A proline closes the chain of this target, a DUF7660 domain-containing protein from Chitinibacteraceae, and sits on a short tail among helices and loops. Facing it is an antibody Fv. Nothing here is measured: the structures are predicted, and each swap is judged by how a computer model rates the resulting interface.

The target sequence: MTTEAQTGSAPVGTLYELLQNVTDATSFLIFAHALQQDHAQRGEHWSAQNIADYLAAALDWADSTHLGKTQGLNDAPPWKRFAMFLYYGRSYP

The starting antibody: VH: EVQLVESGGGLVQPGGSLRLSCAASGFTVDDYGMSWVRQAPGKGLEWVSLIVRGRTNTYYADSVKGRFTISRDNSKNTLYLQMNSLRAEDTAVYYCARFPRGDNDDDRQVWGQGTLVTVSS VL: DIQMTQSPSSLSASVGDRVTITCQASQDVGILLNWYQQKPGKAPKLLIYDATSLDTGVPSRFSGSGSGTDFTFTISSLQPEDIATYYCQQYDSPPRTFGQGTKVEIK

This is the structural model for those sequences.
Amino acid sequence: MTTEAQTGSAPVGTLYELLQNVTDATSFLIFAHALQQDHAQRGEHWSAQNIADYLAAALDWADSTHLGKTQGLNDAPPWKRFAMFLYYGRSYP
Amino acid sequence: EVQLVESGGGLVQPGGSLRLSCAASGFTVDDYGMSWVRQAPGKGLEWVSLIVRGRTNTYYADSVKGRFTISRDNSKNTLYLQMNSLRAEDTAVYYCARFPRGDNDDDRQVWGQGTLVTVSS
Amino acid sequence: DIQMTQSPSSLSASVGDRVTITCQASQDVGILLNWYQQKPGKAPKLLIYDATSLDTGVPSRFSGSGSGTDFTFTISSLQPEDIATYYCQQYDSPPRTFGQGTKVEIK
Repeated sequence: MTTEAQTGSAPVGTLYELLQNVTDATSFLIFAHALQQDHAQRGEHWSAQNIADYLAAALDWADSTHLGKTQGLNDAPPWKRFAMFLYYGRSYP
Repeated sequence: EVQLVESGGGLVQPGGSLRLSCAASGFTVDDYGMSWVRQAPGKGLEWVSLIVRGRTNTYYADSVKGRFTISRDNSKNTLYLQMNSLRAEDTAVYYCARFPRGDNDDDRQVWGQGTLVTVSS
Repeated sequence: DIQMTQSPSSLSASVGDRVTITCQASQDVGILLNWYQQKPGKAPKLLIYDATSLDTGVPSRFSGSGSGTDFTFTISSLQPEDIATYYCQQYDSPPRTFGQGTKVEIK
């Protein structure tokens, strides 16, 4: 258990849990805000340390998986696939 | 065919230096993320270093930070690992690996066969 | 650093048996976890990426599941050619740590 105290803590749910819930613009933006917060808290631990590396990583994932098609995302809402793109930019490959 | 071939391993004394090479064929080394992974005799895999595609940003395991430098030479299509201040615990087989960029055979993850570095008095 | 703990360290099973290996991360890594196979004297080979996705050409008897901190790798029907050591690796955050490995043998 690594969760901070309830008062004043970051949003409930891990970054990946919020990604899993993305289905529309609203849930996408909730995820995007969580991604920003992850960078504020853990950015030194991201593999991508600048925008160019971030975009390259996201594009490498997108090219390698056909925007997640090889991972079963072909029928997922576009918002989910866009969120996965942003998620992979931080670490991929 | 896509291949990675490591070379430059050998016997070296503690405190010495060695440069490993990873010659790439069948693809352009600058177009892919590349890494070094090592395996001490009889032990598991240990990630060593990463260079992102297209640029010079590099990442290292804590055990080698400040002593090892990953780089590439696009004119020779070769990845390097410069190892300085070598210690006995650096003894391992060193593998280079290419990250995937697609789902066809030419874009899959590729590993070399490894080169042995022995650090001993 | 994120510690990756595999269980068991080794196992023996008969051809046709279901084999299960677990990997536990010391902190949440989402799905950013890969499984590798390494046969004696050979370089590692990627089998499963991002917890559950089979790499191209990998037989369907191999599978992965899990997210967060707890991951499972399964061989549904062990074959003689599956004798190898299996490793998990997280890539959520550098350093990209491996588990200690699980050696799989045939009885």

Residues are numbered sequentially along each chain, with no antibody numbering scheme. In the starting model, the heavy chain sets two arginines against the target's D60, while the light chain covers the target's Y16, Y87 and Y88. Both reach the terminal P93. Each mutant is built from the running best and compared with it.

What happens with heavy-chain R53Y, N57R and Y59S plus light-chain I31T? The mutant is predicted to bind far worse, and the model cannot place it reliably. The three CDR-H2 residues had supplied a salt bridge to the target's D60, a hydrogen bond to D53 and another to the backbone of S47, while I31 in CDR-L1 had rested on the target's Y16. Changing so much of one loop probably costs too many polar contacts, though no single swap can be blamed.

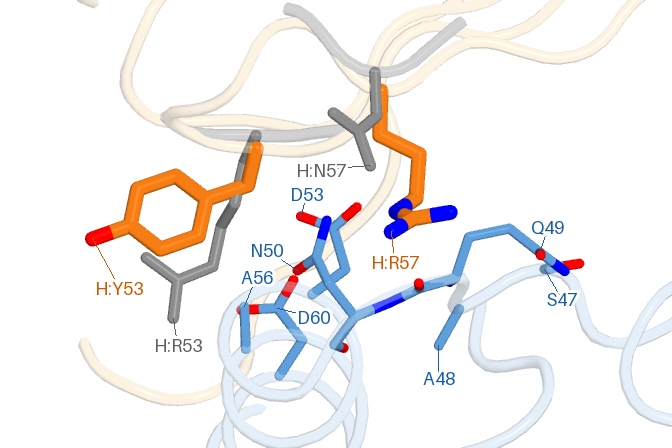
Heavy-chain N57R and R53Y, laid onto the earlier pose near the target's D53 and D60, with old side chains gray, new ones orange and target residues blue. Dashes in these pictures mark polar contacts in a single prediction; some don't hold up in repeat predictions, and the text doesn't count them.

How do heavy-chain D103Q and light-chain Y91L fare together? They rank far lower, with no dependable pose. D103 in CDR-H3 had hydrogen-bonded to the target's H66, and Y91 in CDR-L3 had lain against the target's S91 and P93. One swap removes a charge and the other a flat ring, and either could matter.

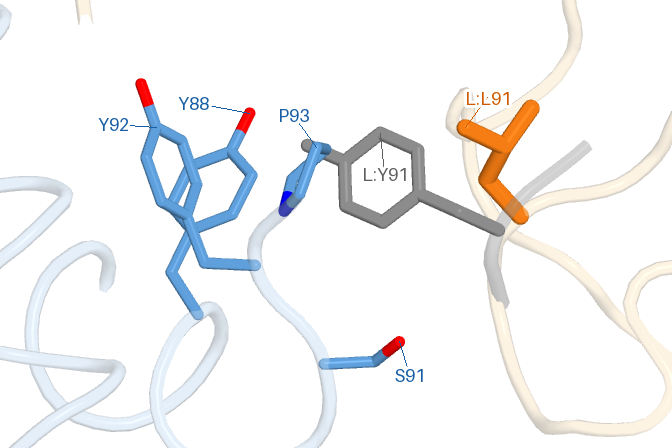
Light-chain Y91L beside the target's Y88, S91 and P93.

What about heavy-chain Y59L with light-chain V29F? This pair comes out far behind in the prediction. The leucine still touches the target's S47 but has no hydroxyl to bond with its backbone. F29 in CDR-L1 gains a backbone hydrogen bond to the target's Y87, which the valine only grazed. The pose shifts, however, and light-chain I31, L32 and D50 lose contacts with the target's Y16, Y87 and Y88 respectively.

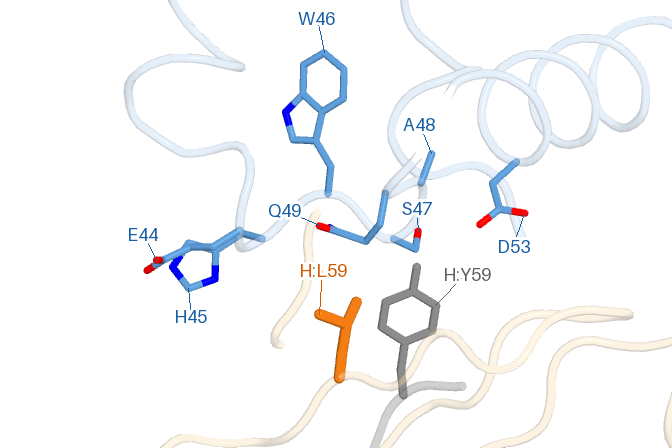
Heavy-chain Y59L near the target's S47 and Q49.

Where do heavy-chain R101Y and light-chain D50A leave the design? It ranks far lower, and its position on the target becomes uncertain. R101 in CDR-H3 had formed a salt bridge with the target's D60, and D50 in CDR-L2 had hydrogen-bonded to Q71 and Y88. Tyrosine offers no positive charge and alanine no polar group, so both chains probably give up an anchor.

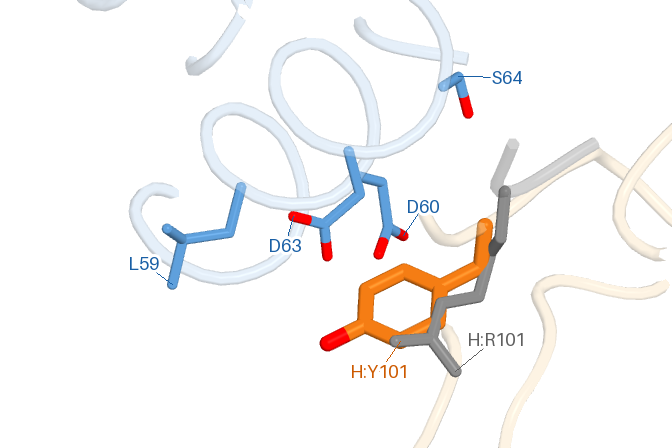
Heavy-chain R101Y, laid onto the earlier pose near the target's D60, D63 and S64.

What does light-chain R96V do alone? It is predicted to bind worse. This CDR-L3 arginine had hydrogen-bonded to the backbone of the target's S91 and P93, whereas valine makes no lasting contact. It is probably too short to reach the tail, and a new backbone bond between heavy-chain G102 and the target's S64 does not compensate.

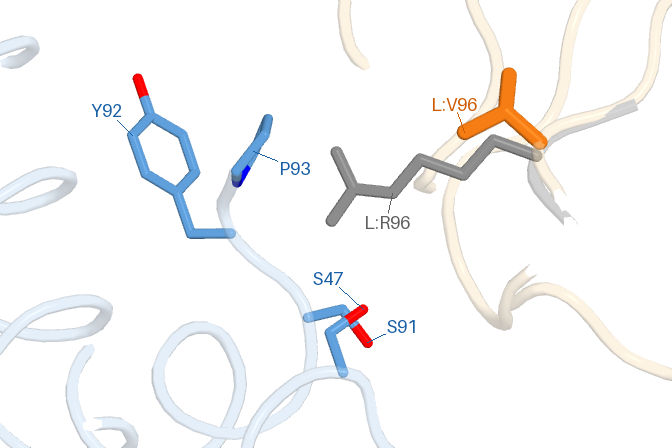
Light-chain R96V near the target's S91, Y92 and P93.

And light-chain Y91N alone? The mutant falls far behind in the prediction and has no trustworthy pose. With only one swap, the loss belongs to this position. The tyrosine's broad face had supported the target's S91 and P93, which a small, polar asparagine presumably cannot do. Proline often sits well against an aromatic ring.

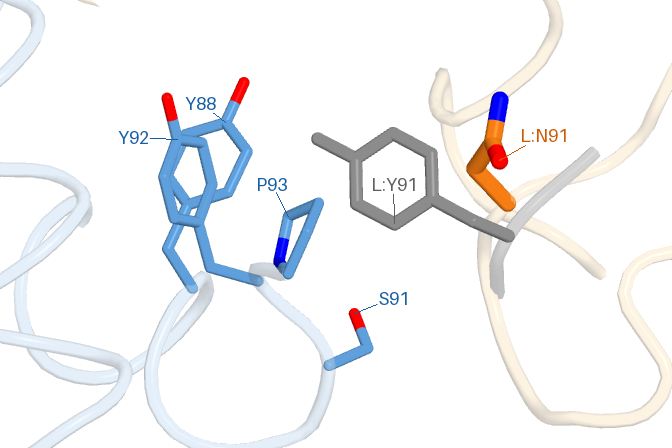
Light-chain Y91N beside the target's S91 and P93.

What comes of heavy-chain D103G with light-chain L32E, P94A and R96W? Predicted binding is far worse, and the model settles on no clear placement. The old residues had contacted, in order, the target's H66, the Y87 and Y88 pair, S47 and the tail backbone. Putting a charge where CDR-L1's leucine lay against two aromatic rings is a plausible cost, but the four swaps cannot be separated.

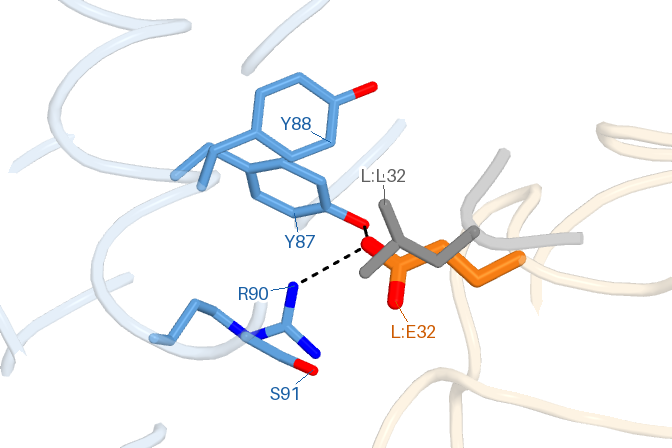
Light-chain L32E next to the target's Y87 and Y88.

How does heavy-chain G102A do with light-chain P94A? The pair ranks higher and becomes the running best. A102 in CDR-H3 bonds backbone to backbone with the target's S64 and adds packing that glycine lacked. In CDR-L3, P94 had rested on the target's S47, and A94 now makes a backbone bond with H45, plausibly because alanine has the amide hydrogen that proline lacks. Heavy-chain R53 also gains a salt bridge to the target's D63. Either swap may be responsible.

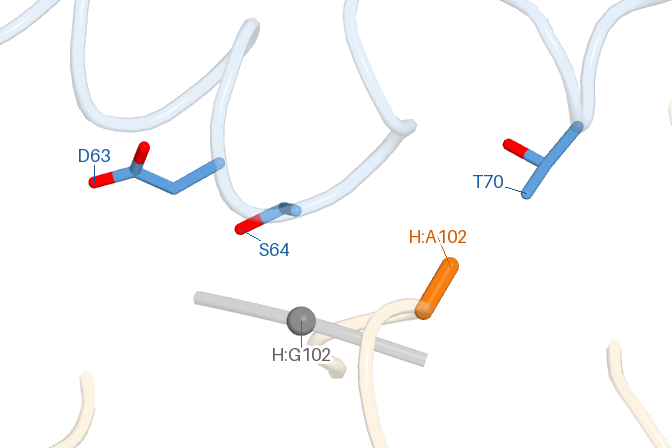
Heavy-chain G102A near the target's D63 and S64.

What follows from heavy-chain R55K and A102P with light-chain D28E and P95Y? The mutant comes out ahead in the prediction, and all four swaps carry forward. Y95 in CDR-L3 lies against the target's H45, where proline had no stable contact. K55 in CDR-H2 settles against D53, which arginine only brushed. On the other side, P102 loses the backbone bond to the target's S64, and E28 in CDR-L1 still touches T14 but without the hydrogen bond.

The pose shifts too: heavy-chain V52 meets the target's S47, heavy-chain Y59 moves its backbone partner from S47 to W46, and the D63 salt bridge goes. Closer contact along the target's H45 to S47 loop may explain the gain, though no swap can claim it alone.

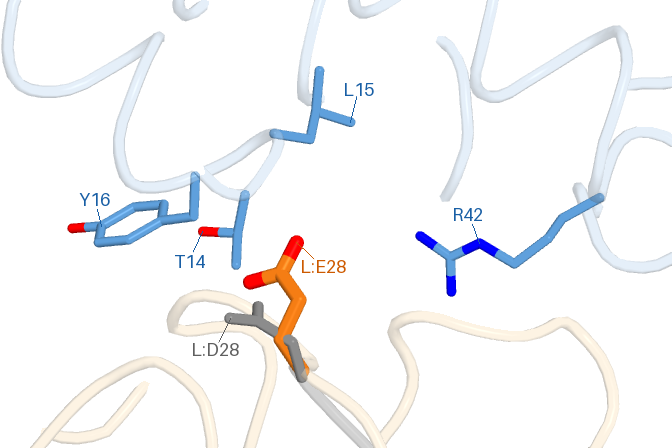
Light-chain D28E near the target's T14, L15 and Y16.

What is the effect of heavy-chain G33Y plus light-chain D50Q? They rank far lower. The new CDR-H1 tyrosine reaches the target's Y92 and P93, where glycine had no regular contact, but heavy-chain F99 loses its hold on P93. Light-chain Q50 merely skims the target's Q71 and Y88, to which aspartate had hydrogen-bonded. The added ring may simply displace an existing one.

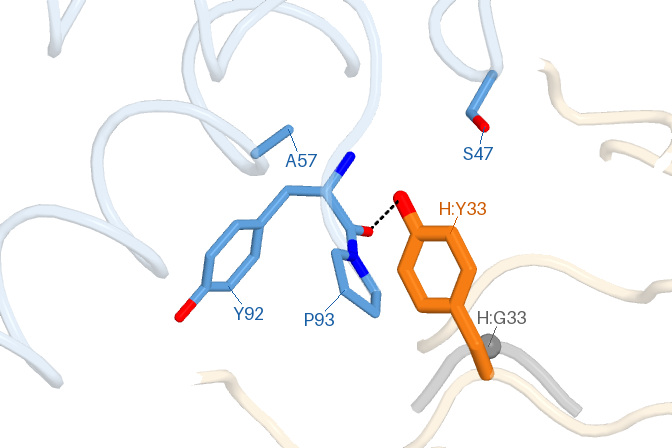
Heavy-chain G33Y near the target's Y92 and P93.

How about heavy-chain V52L and K55R with light-chain E28D and L32Q? This mutant is predicted to bind far worse. Two swaps restore starting residues and gain contacts: R55 forms a salt bridge with the target's D53, and D28 a backbone bond to R42. L52 in CDR-H2 still meets the target's S47. But Q32 no longer lies against Y87 and Y88, and light-chain D50 loses its bond to Y88. As with glutamate earlier, a polar side chain at light-chain 32 is a likely suspect.

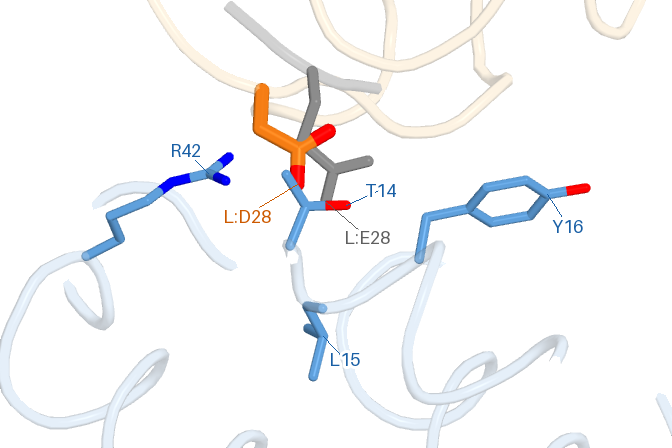
Light-chain E28D near the target's T14 and R42.

What do heavy-chain V52A and R101Q do alongside light-chain D92Q and Y95V? They land far behind in the prediction. A52, Q101 and V95 lose touch with the target's S47, D60 and H45 respectively. Q92 in CDR-L3 hydrogen-bonds to the target's R90 and keeps its backbone bond to S91, but aspartate had formed salt bridges with both R42 and R90. Lost charge and lost reach probably add up.

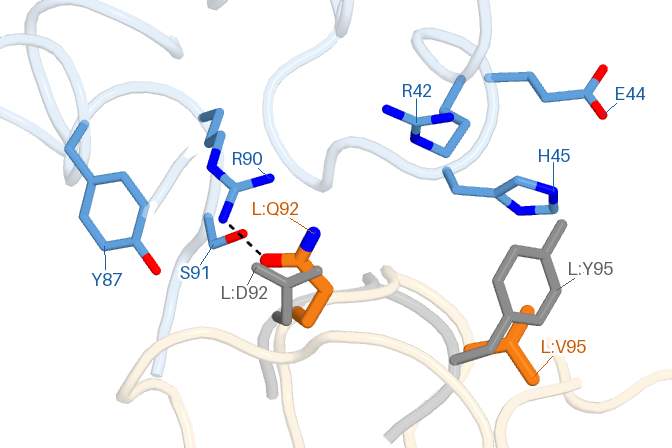
Light-chain D92Q and Y95V near the target's R42, H45 and R90.

Where does heavy-chain V52I with light-chain D50E land? It ranks far lower. Both swaps keep their contacts, I52 with the target's S47 and E50 with Q71 and Y88, so those do not explain the drop. Light-chain L32, however, comes away from the target's Y87 and Y88. Each new side chain is one carbon larger, which may be enough to disturb the fit.

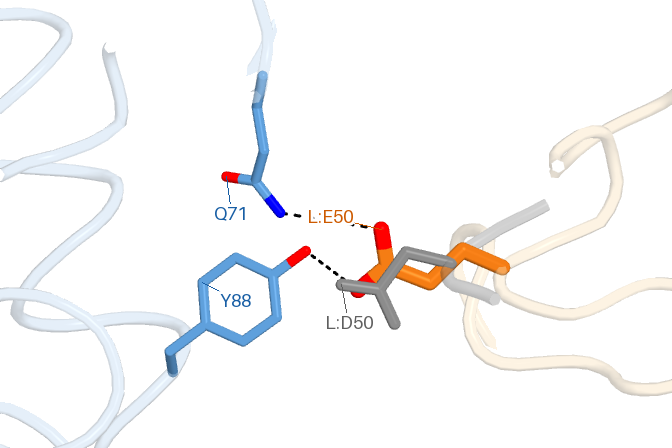
Light-chain D50E beside the target's Q71 and Y88.

What about light-chain I31Y and Y91F? Predicted binding is far worse. Y31 rests on the target's Y16 as isoleucine did. F91 keeps the target's P93 but no longer packs against S91, and light-chain D50 again loses its bond to Y88. The missing hydroxyl at 91 or the extra bulk at 31 could be the cause.

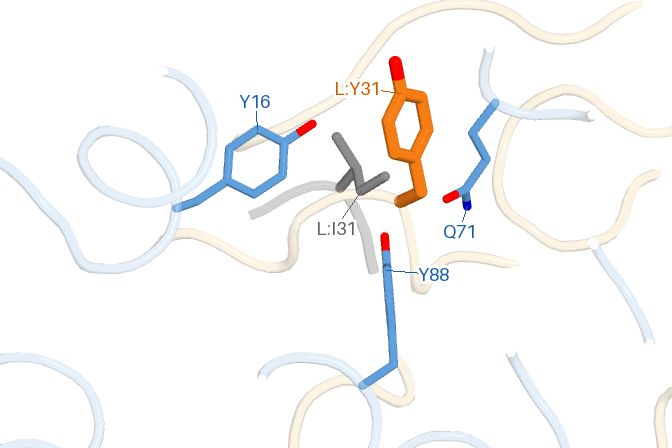
Light-chain I31Y near the target's Y16, Q71 and Y88.

How does light-chain R96W fare alone? It comes out ahead in the prediction and becomes the running best. Tryptophan gives up arginine's hydrogen bond to the backbone of the target's S91 and only grazes P93, while heavy-chain F99 gains contact with the target's Y92. The direct contacts do not explain the gain. Since valine ranked lower here, a large side chain may help shape the surface around the tail. The same swap was part of an earlier mutant that ranked far lower, so its partners or the different background probably mattered there.

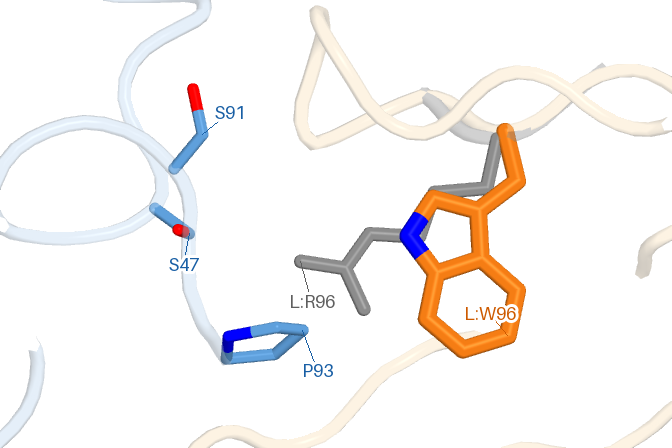
Light-chain R96W near the target's S47, S91 and P93.

That mutant is the overall best, with a confidently modelled interface, and is predicted to bind far better than the start. It carries heavy-chain R55K and G102P and light-chain D28E, P94A, P95Y and R96W.

The final antibody: VH: EVQLVESGGGLVQPGGSLRLSCAASGFTVDDYGMSWVRQAPGKGLEWVSLIVRGKTNTYYADSVKGRFTISRDNSKNTLYLQMNSLRAEDTAVYYCARFPRPDNDDDRQVWGQGTLVTVSS VL: DIQMTQSPSSLSASVGDRVTITCQASQEVGILLNWYQQKPGKAPKLLIYDATSLDTGVPSRFSGSGSGTDFTFTISSLQPEDIATYYCQQYDSAYWTFGQGTKVEIK

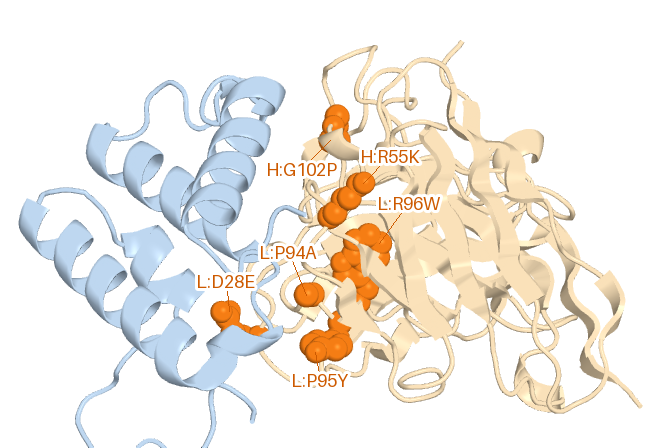
The whole final complex, with the target pale blue, the antibody pale orange and side chains that differ from the start as orange spheres.

So what does this target want? The predictions favor aromatic rings around its tail: light-chain Y91 against P93, heavy-chain F99 against Y92 and P93, and a bulky residue, preferably tryptophan, at light-chain 96. The evidence is firmest at light-chain 91 and 96, where swaps were tested alone.

Elsewhere they favor matching charges, with heavy-chain R53 and R101 at the target's D60 and light-chain D92 at its R42 and R90. The target's Y16, Y87 and Y88 suit the nonpolar light-chain I31 and L32, with the short, acidic light-chain D50 bonding to Q71 and Y88. Its H45 to S47 loop suits heavy-chain V52 and Y59, a free backbone amide at light-chain 94 and a ring at light-chain 95.

The predictions argue against small side chains at light-chain 91 or 96 and, less directly, against polar ones at light-chain 32, neutralizing the salt bridges, or resizing light-chain D50 and heavy-chain V52. New contacts count for little in these models when the hold on the target's Y87 and Y88 loosens.